The target is a UBC core domain-containing protein from Fungi incertae sedis.

Target sequence: MATQAISKELRLILQAQSNPKAQLGFLVDAAKLRSVYQWVVHMRDFDPALPLSKDMRDRGVTNIDLEVRFSGDFPHVPPYIRVIRPRLLRFIHGGGGHVTAGGSICMDLLTLGNANDRGWSSIYRMDAVLLQIKLALSSTDPRPARLDSARWNVEYTPREGMEAFIRVANDHGWRVPNGFREMFSK

Starting minibinder sequence: SQNSPFYKKLKKVYSSYPRSSDPIQNYFFRVLILPLLIGTKSMLQIFLKQVKSYGKKHNPKLKKLAEKLIEIAKKPWTEETKKEIFDKFEKFLQ

The predicted pose of the binder on its target:
Amino acid sequence: MATQAISKELRLILQAQSNPKAQLGFLVDAAKLRSVYQWVVHMRDFDPALPLSKDMRDRGVTNIDLEVRFSGDFPHVPPYIRVIRPRLLRFIHGGGGHVTAGGSICMDLLTLGNANDRGWSSIYRMDAVLLQIKLALSSTDPRPARLDSARWNVEYTPREGMEAFIRVANDHGWRVPNGFREMFSK
Amino acid sequence: SQNSPFYKKLKKVYSSYPRSSDPIQNYFFRVLILPLLIGTKSMLQIFLKQVKSYGKKHNPKLKKLAEKLIEIAKKPWTEETKKEIFDKFEKFLQ
């Protein structure tokens, strides 16, 4: 049952991050939890040598904030994950970090797969998934994320994230999960 | 390929319960498996730097492990390299 599975993942993460020495690389914001089905995650402690880290320091940005939305079919269907803030430089303008133009996280592990037998697996644990996303934001293959020079302080909206995800899924032949649009109307 | 005995072991071990009394070590080991299964060399290198940084502050033995794994991660991104990294981390926990 999705609520039990999601709650198990959340308890594991909250227990780990309660350790004052913990450096998980992210923090699930317990104060912003209104439902176990929607998390706000602060990605932090990026390698200071990264250009992304310089972009962030120059603008006083300490976190890259993500929204994680779970469906009633979790863990059999991946959560939807998007950047809330800061706005990132688009790939066509020299950005990267596996983020679409609308802020959705674009990684095979968050998809229902394609002909290449890749995609989400019900055995994936959320603490590992979250760190994998942080690593992808930092990855030089092909390029790490960068802040949008003009619009970094303009948040992504849920609508622009949803529409970018659907477009990318269609372009790659990925299935869009049942009830995906409903996740945003509630 | 992802059908080899090594990758099948990674998938099985990923679902296993804690191997250490230290929950942070268990976290790092669980997280390691995803870069080895589906990640890139670059992602693993970044992850290992995070483990080293944590070890520098909190656990000198873990720092030394991370330093060894960072050197191994410079090798070609092959199943043998991934197995070497996995085996050394697993042995460290046990």

All structures and binding effects here are computed estimates that only experiments could confirm.

## Step 1: Y27E

What is the expected effect of the binder substitution Y27E?

Result: It is expected to diminish binding greatly. Y27, in helix 2, rests against target L24 and D127 and hydrogen-bonds to the L24 backbone. The variant has no reliable pose, plausibly because glutamate gives up the ring's surface and brings negative charge near D127. The starting design stays.

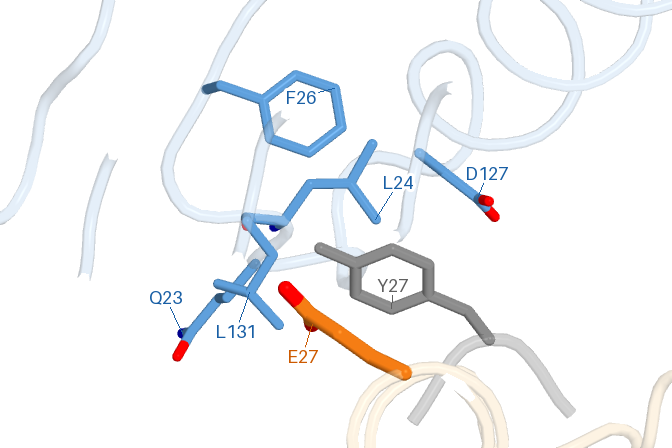
Y27E beside target L24, F26 and D127, with the old side chain gray, the new one orange and target residues blue. Dashes in these pictures mark polar contacts in a single prediction; the text counts only contacts that most of the models share.

## Step 2: I24R

Would I24R help or hurt the predicted interaction?

Result: Hurt, badly. I24, in helix 2, lies against target A22, and with arginine the binder cannot be placed with confidence. A long, charged side chain may be a poor match for that small nonpolar contact. I24 is kept.

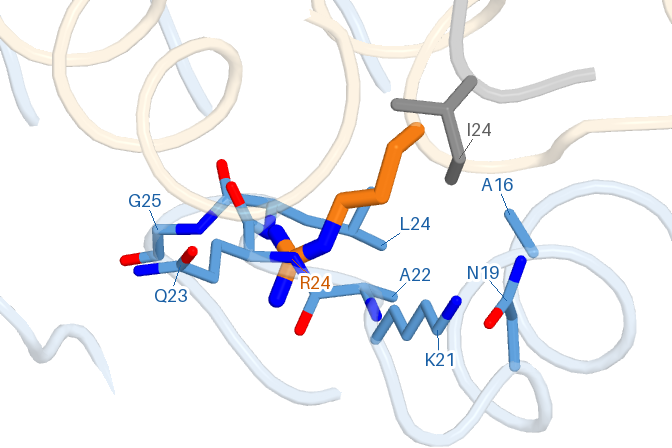
I24R laid onto the earlier design's pose, near target K21, A22 and Q23.

## Step 3: Y14S

With Y14S, does the binder become less sticky toward the target?

Result: Yes, far less sticky in the prediction. Y14, in helix 1, spans target I123, Y124, R125 and A128 and hydrogen-bonds to the R125 backbone. No dependable pose emerges with serine, which probably cannot replace the ring's broad contact. Tyrosine stays.

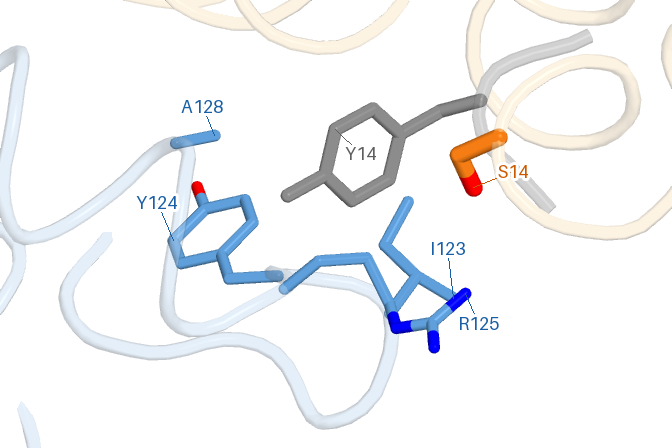
Y14S with target I123, Y124, R125 and A128.

## Step 4: P35Y

Does P35Y render the binder less effective?

Result: Yes, it is predicted to bind much less effectively. P35, in helix 2, only grazes target Q132, and the variant's position is uncertain. So faint a contact explains little, though tyrosine may crowd the site or remove a bend that proline gives the helix. P35 remains.

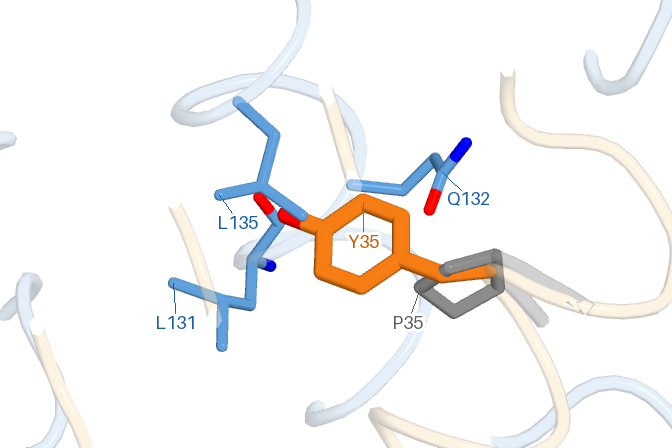
P35Y overlaid on the earlier design's pose, beside target L131, Q132 and L135.

## Step 5: T40V

How is T40V expected to affect binding?

Result: It is expected to weaken it sharply. T40, in the loop between helices 2 and 3, just brushes target D141. Valine is similar in size but yields no trustworthy pose. The missing hydroxyl may matter beside an aspartate, although the contacts do not establish this. The substitution is dropped.

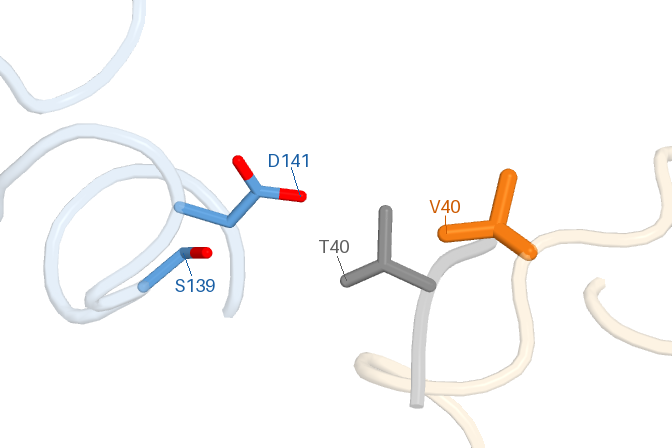
T40V near target S139 and D141.

## Step 6: M43Q

Does M43Q help or hurt binding?

Result: It helps greatly, by the prediction. M43, in helix 3, sits against target A136. Glutamine instead hydrogen-bonds to target Q132 and S139 while resting on L135 and S139. Binder T40 also gains a hydrogen bond and closer contact with target D141. The amide likely suits the polar groups bordering this greasy patch, which methionine leaves unpaired. This becomes the best design so far.

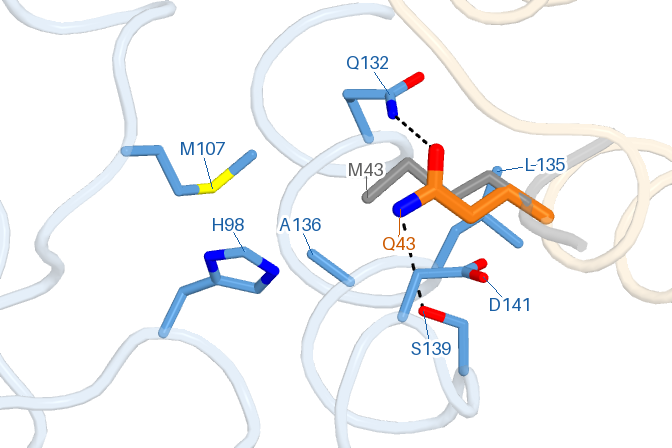
M43Q among target Q132, L135, A136 and S139.

## Step 7: I38F

Is the binder less sticky once I38F is added?

Result: No, it is predicted to be stickier. In the best design so far, I38 of helix 2 touches target L109 and R118. Phenylalanine keeps both and adds target D108, G119 and Y124, suggesting that the larger ring fills this space better.

Elsewhere, binder Q2 reaches target R118 and binder Y27 reaches target L131. There are apparent costs: binder Y14 loses target A128, binder T40 loses its hold on target D141, and binder R30 comes close to the like-charged target R125. I38F is carried forward with M43Q.

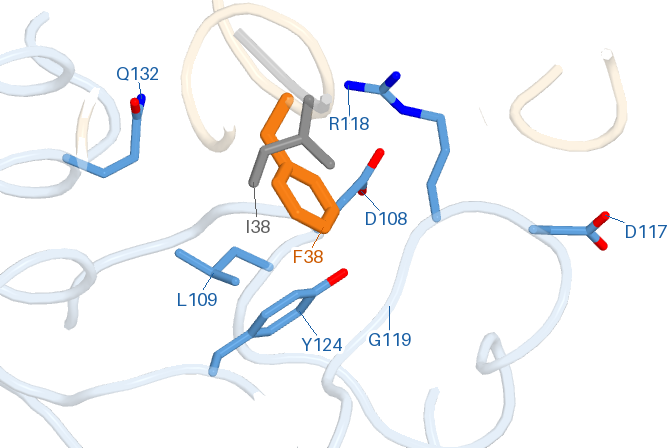
I38F with target D108, L109, R118, G119 and Y124.

## Step 8: F47L

Does F47L make the binder less effective at binding?

Result: Yes, less effective in the model. F47, in helix 3, covers target L131 and L135, whereas leucine reaches only L135. Binder Y27 also loses L131, and binder F38 loses target G119. Gains elsewhere, including a hydrogen bond from binder S42 to target S139, do not compensate. Covering L131 seems to need the larger ring, so F47 stays.

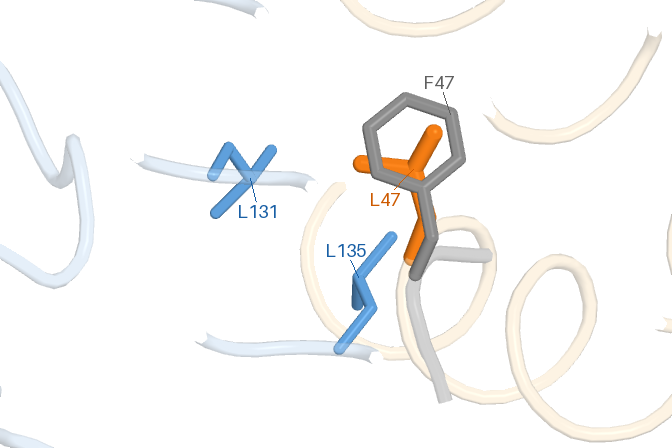
F47L against target L131 and L135.

## Step 9: Q50R

What should be expected of Q50R?

Result: A large drop in predicted binding. Q50, in helix 3, hydrogen-bonds to the backbone of target Q23 and L24. With arginine, no convincing arrangement is found. Glutamine's amide can both donate and accept hydrogen bonds, while the longer arginine only donates and probably cannot reproduce the geometry. Q50 is retained.

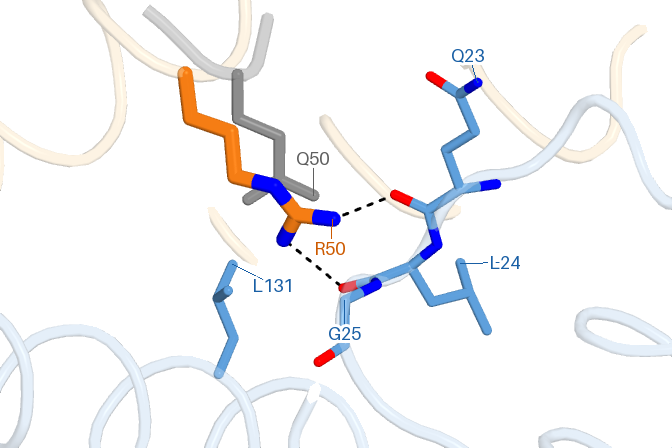
Q50R beside target Q23, L24 and G25.

## Step 10: Q43F

Would Q43F help or hurt?

Result: It would hurt considerably, the model suggests. In the best design so far, Q43 hydrogen-bonds to target Q132 and lies against L135 and S139. Phenylalanine touches target Q132, A136 and S139 but forms no such bond. Binder L37 also loses target Y124, and binder F38 loses target L109 and G119. Since glutamine outperforms both methionine and phenylalanine, polar pairing appears more valuable here than hydrophobic bulk. Q43 stays.

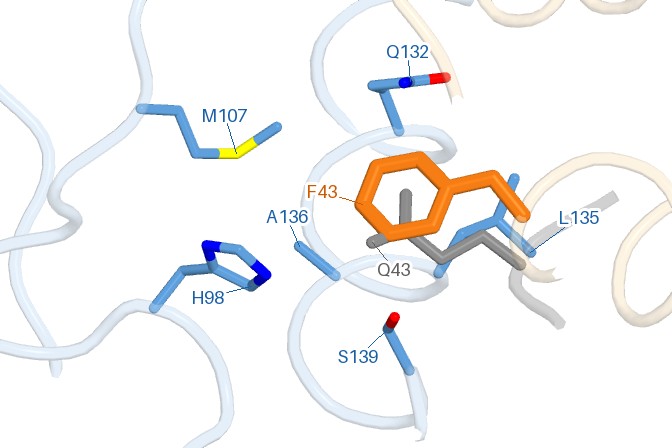
Q43F among target Q132, L135, A136 and S139.

## Step 11: N3F

With N3F, does the binder lose stickiness?

Result: Yes, much of its predicted stickiness. N3, in the opening loop, skims target N116 and D117, while phenylalanine makes no lasting contact. Binder R30 moves away from target R125, but the distant salt bridge between binder K49 and target D47 disappears. The local contacts hardly explain so large an effect. N3 is kept.

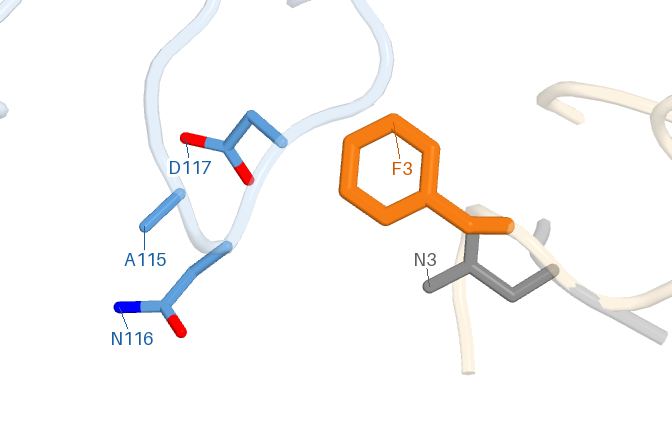
N3F near target A115, N116 and D117.

## Step 12: R30F

Does R30F leave the binder less effective?

Result: Yes, binding is predicted to be far poorer. R30, in helix 2, forms a salt bridge with target D127 and leans on target R125 despite their like charges. Phenylalanine would remove both the repulsion and the salt bridge, and its pose is unresolved. The bridge probably outweighs the repulsion, and arginine remains.

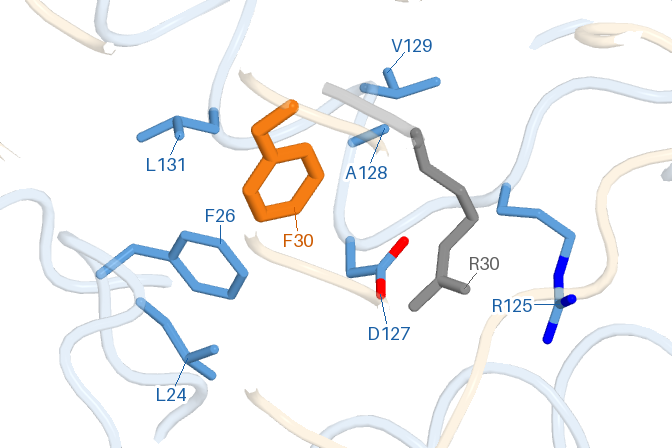
R30F laid onto the earlier design's pose, near target R125, D127 and A128.

## Step 13: K11H

What effect is K11H expected to have?

Result: Binding is expected to fall steeply. K11, in helix 1, now has only glancing contact with target D117, I123 and Y124. Histidine gives no credible pose. Lysine's reach or charge near D117 might matter, but these weak contacts leave the cause unclear. K11 is retained.

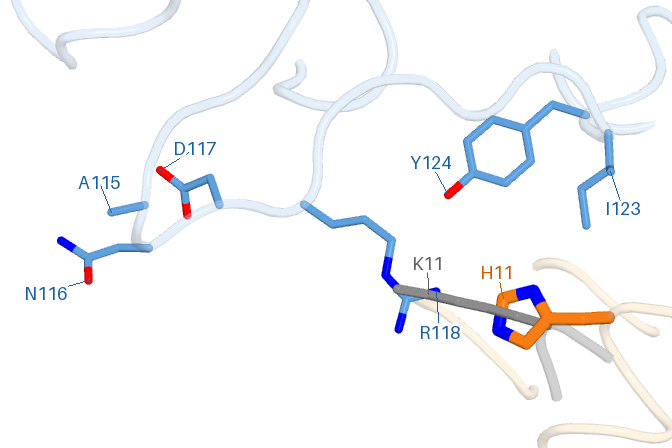
K11H near target D117, I123 and Y124.

## Step 14: Y27L

Will Y27L help or hurt the interaction?

Result: Hurt, and by a wide predicted margin. Y27 now contacts target L24, F26, D127 and L131. Leucine keeps L24 and D127 but loses the other two, along with the hydrogen bond to the L24 backbone. Binder Q50 and Y54 also let go of target Q23, and gains at binder L34, T40 and S42 do not make up for this. Taken with Y27E, this suggests that tyrosine's ring and hydroxyl offer something neither charge nor hydrophobicity alone supplies. Y27 stays.

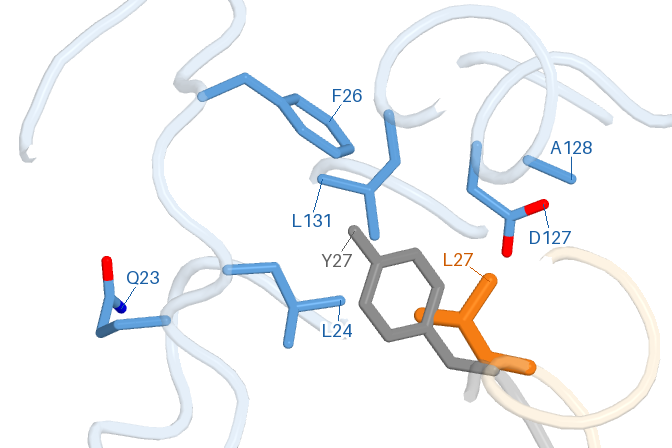
Y27L with target L24, F26, D127 and L131.

## Step 15: L34I

Does L34I make the binder less sticky?

Result: Yes, much less, as modelled. L34, in helix 2, nestles against target Y124, A128, V129 and Q132. Isoleucine has the same volume, yet the complex cannot be modelled with confidence. Its branch lies closer to the backbone, which may spoil a close fit. Leucine is kept.

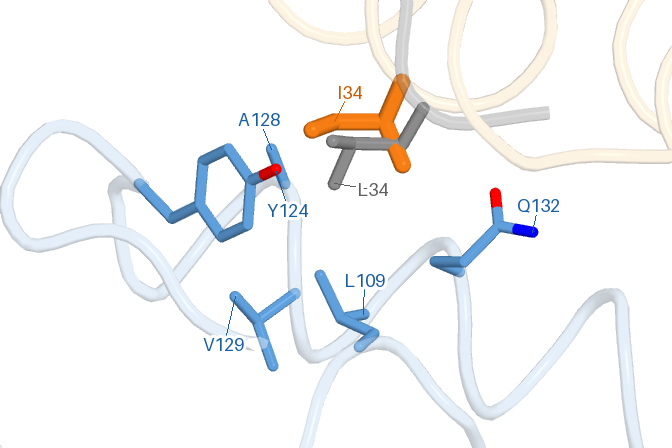
L34I among target Y124, A128, V129 and Q132.

## Step 16: Y14Q

Is the binder less effective with Y14Q?

Result: Yes, its computed binding is far weaker. Y14 rests along target I123, Y124 and R125 and hydrogen-bonds to the R125 backbone. With glutamine, the binder adopts a different pose, in which Q14 merely brushes target D141. Neither serine nor glutamine replaces tyrosine, so hydrogen-bonding ability without the ring seems insufficient. Y14 remains.

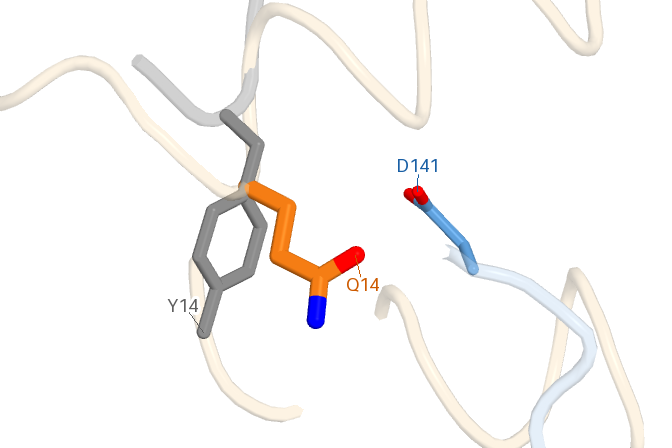
Y14Q near target D141, with the old binder laid onto the new pose.

## The final design

The best design overall carries M43Q and I38F. It is predicted to bind far better than the starting design, and its interface is modelled with confidence.

Final sequence: SQNSPFYKKLKKVYSSYPRSSDPIQNYFFRVLILPLLFGTKSQLQIFLKQVKSYGKKHNPKLKKLAEKLIEIAKKPWTEETKKEIFDKFEKFLQ

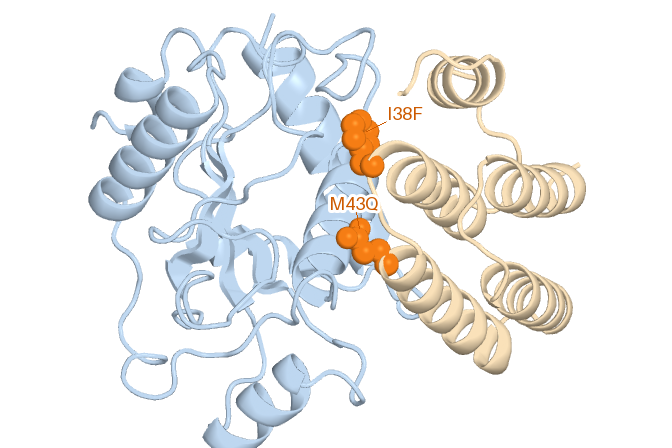
The whole final complex, with the target pale blue, the binder pale orange and the side chains that differ from the start as orange spheres.

## What the target wants

The predictions favor a closely fitted hydrophobic center on the target helix running from D127 to S138. Binder F47 covers target L131 and L135, supported by binder V31 and I46, while position 34 prefers leucine's shape against target A128 and V129. Binder position 38 favors a large ring near target L109 and Y124. Tyrosines at binder positions 14 and 27 combine broad contact with hydrogen bonds to the backbone of target R125 and L24, respectively.

Around this center, the predictions favor specific polar partners: binder Q43 for target Q132, binder Q50 for the target's Q23 and L24 backbone, and binder R30 for target D127.

They argue against shrinking the aromatic residues at binder positions 14, 27 and 47, swapping the polar partners at 30 and 43 for hydrophobic rings, or putting arginine at 24 or 50. Light contact is no sign that a position is free to change, since the substitutions tried at binder N3, K11, P35 and T40 all bring large predicted losses.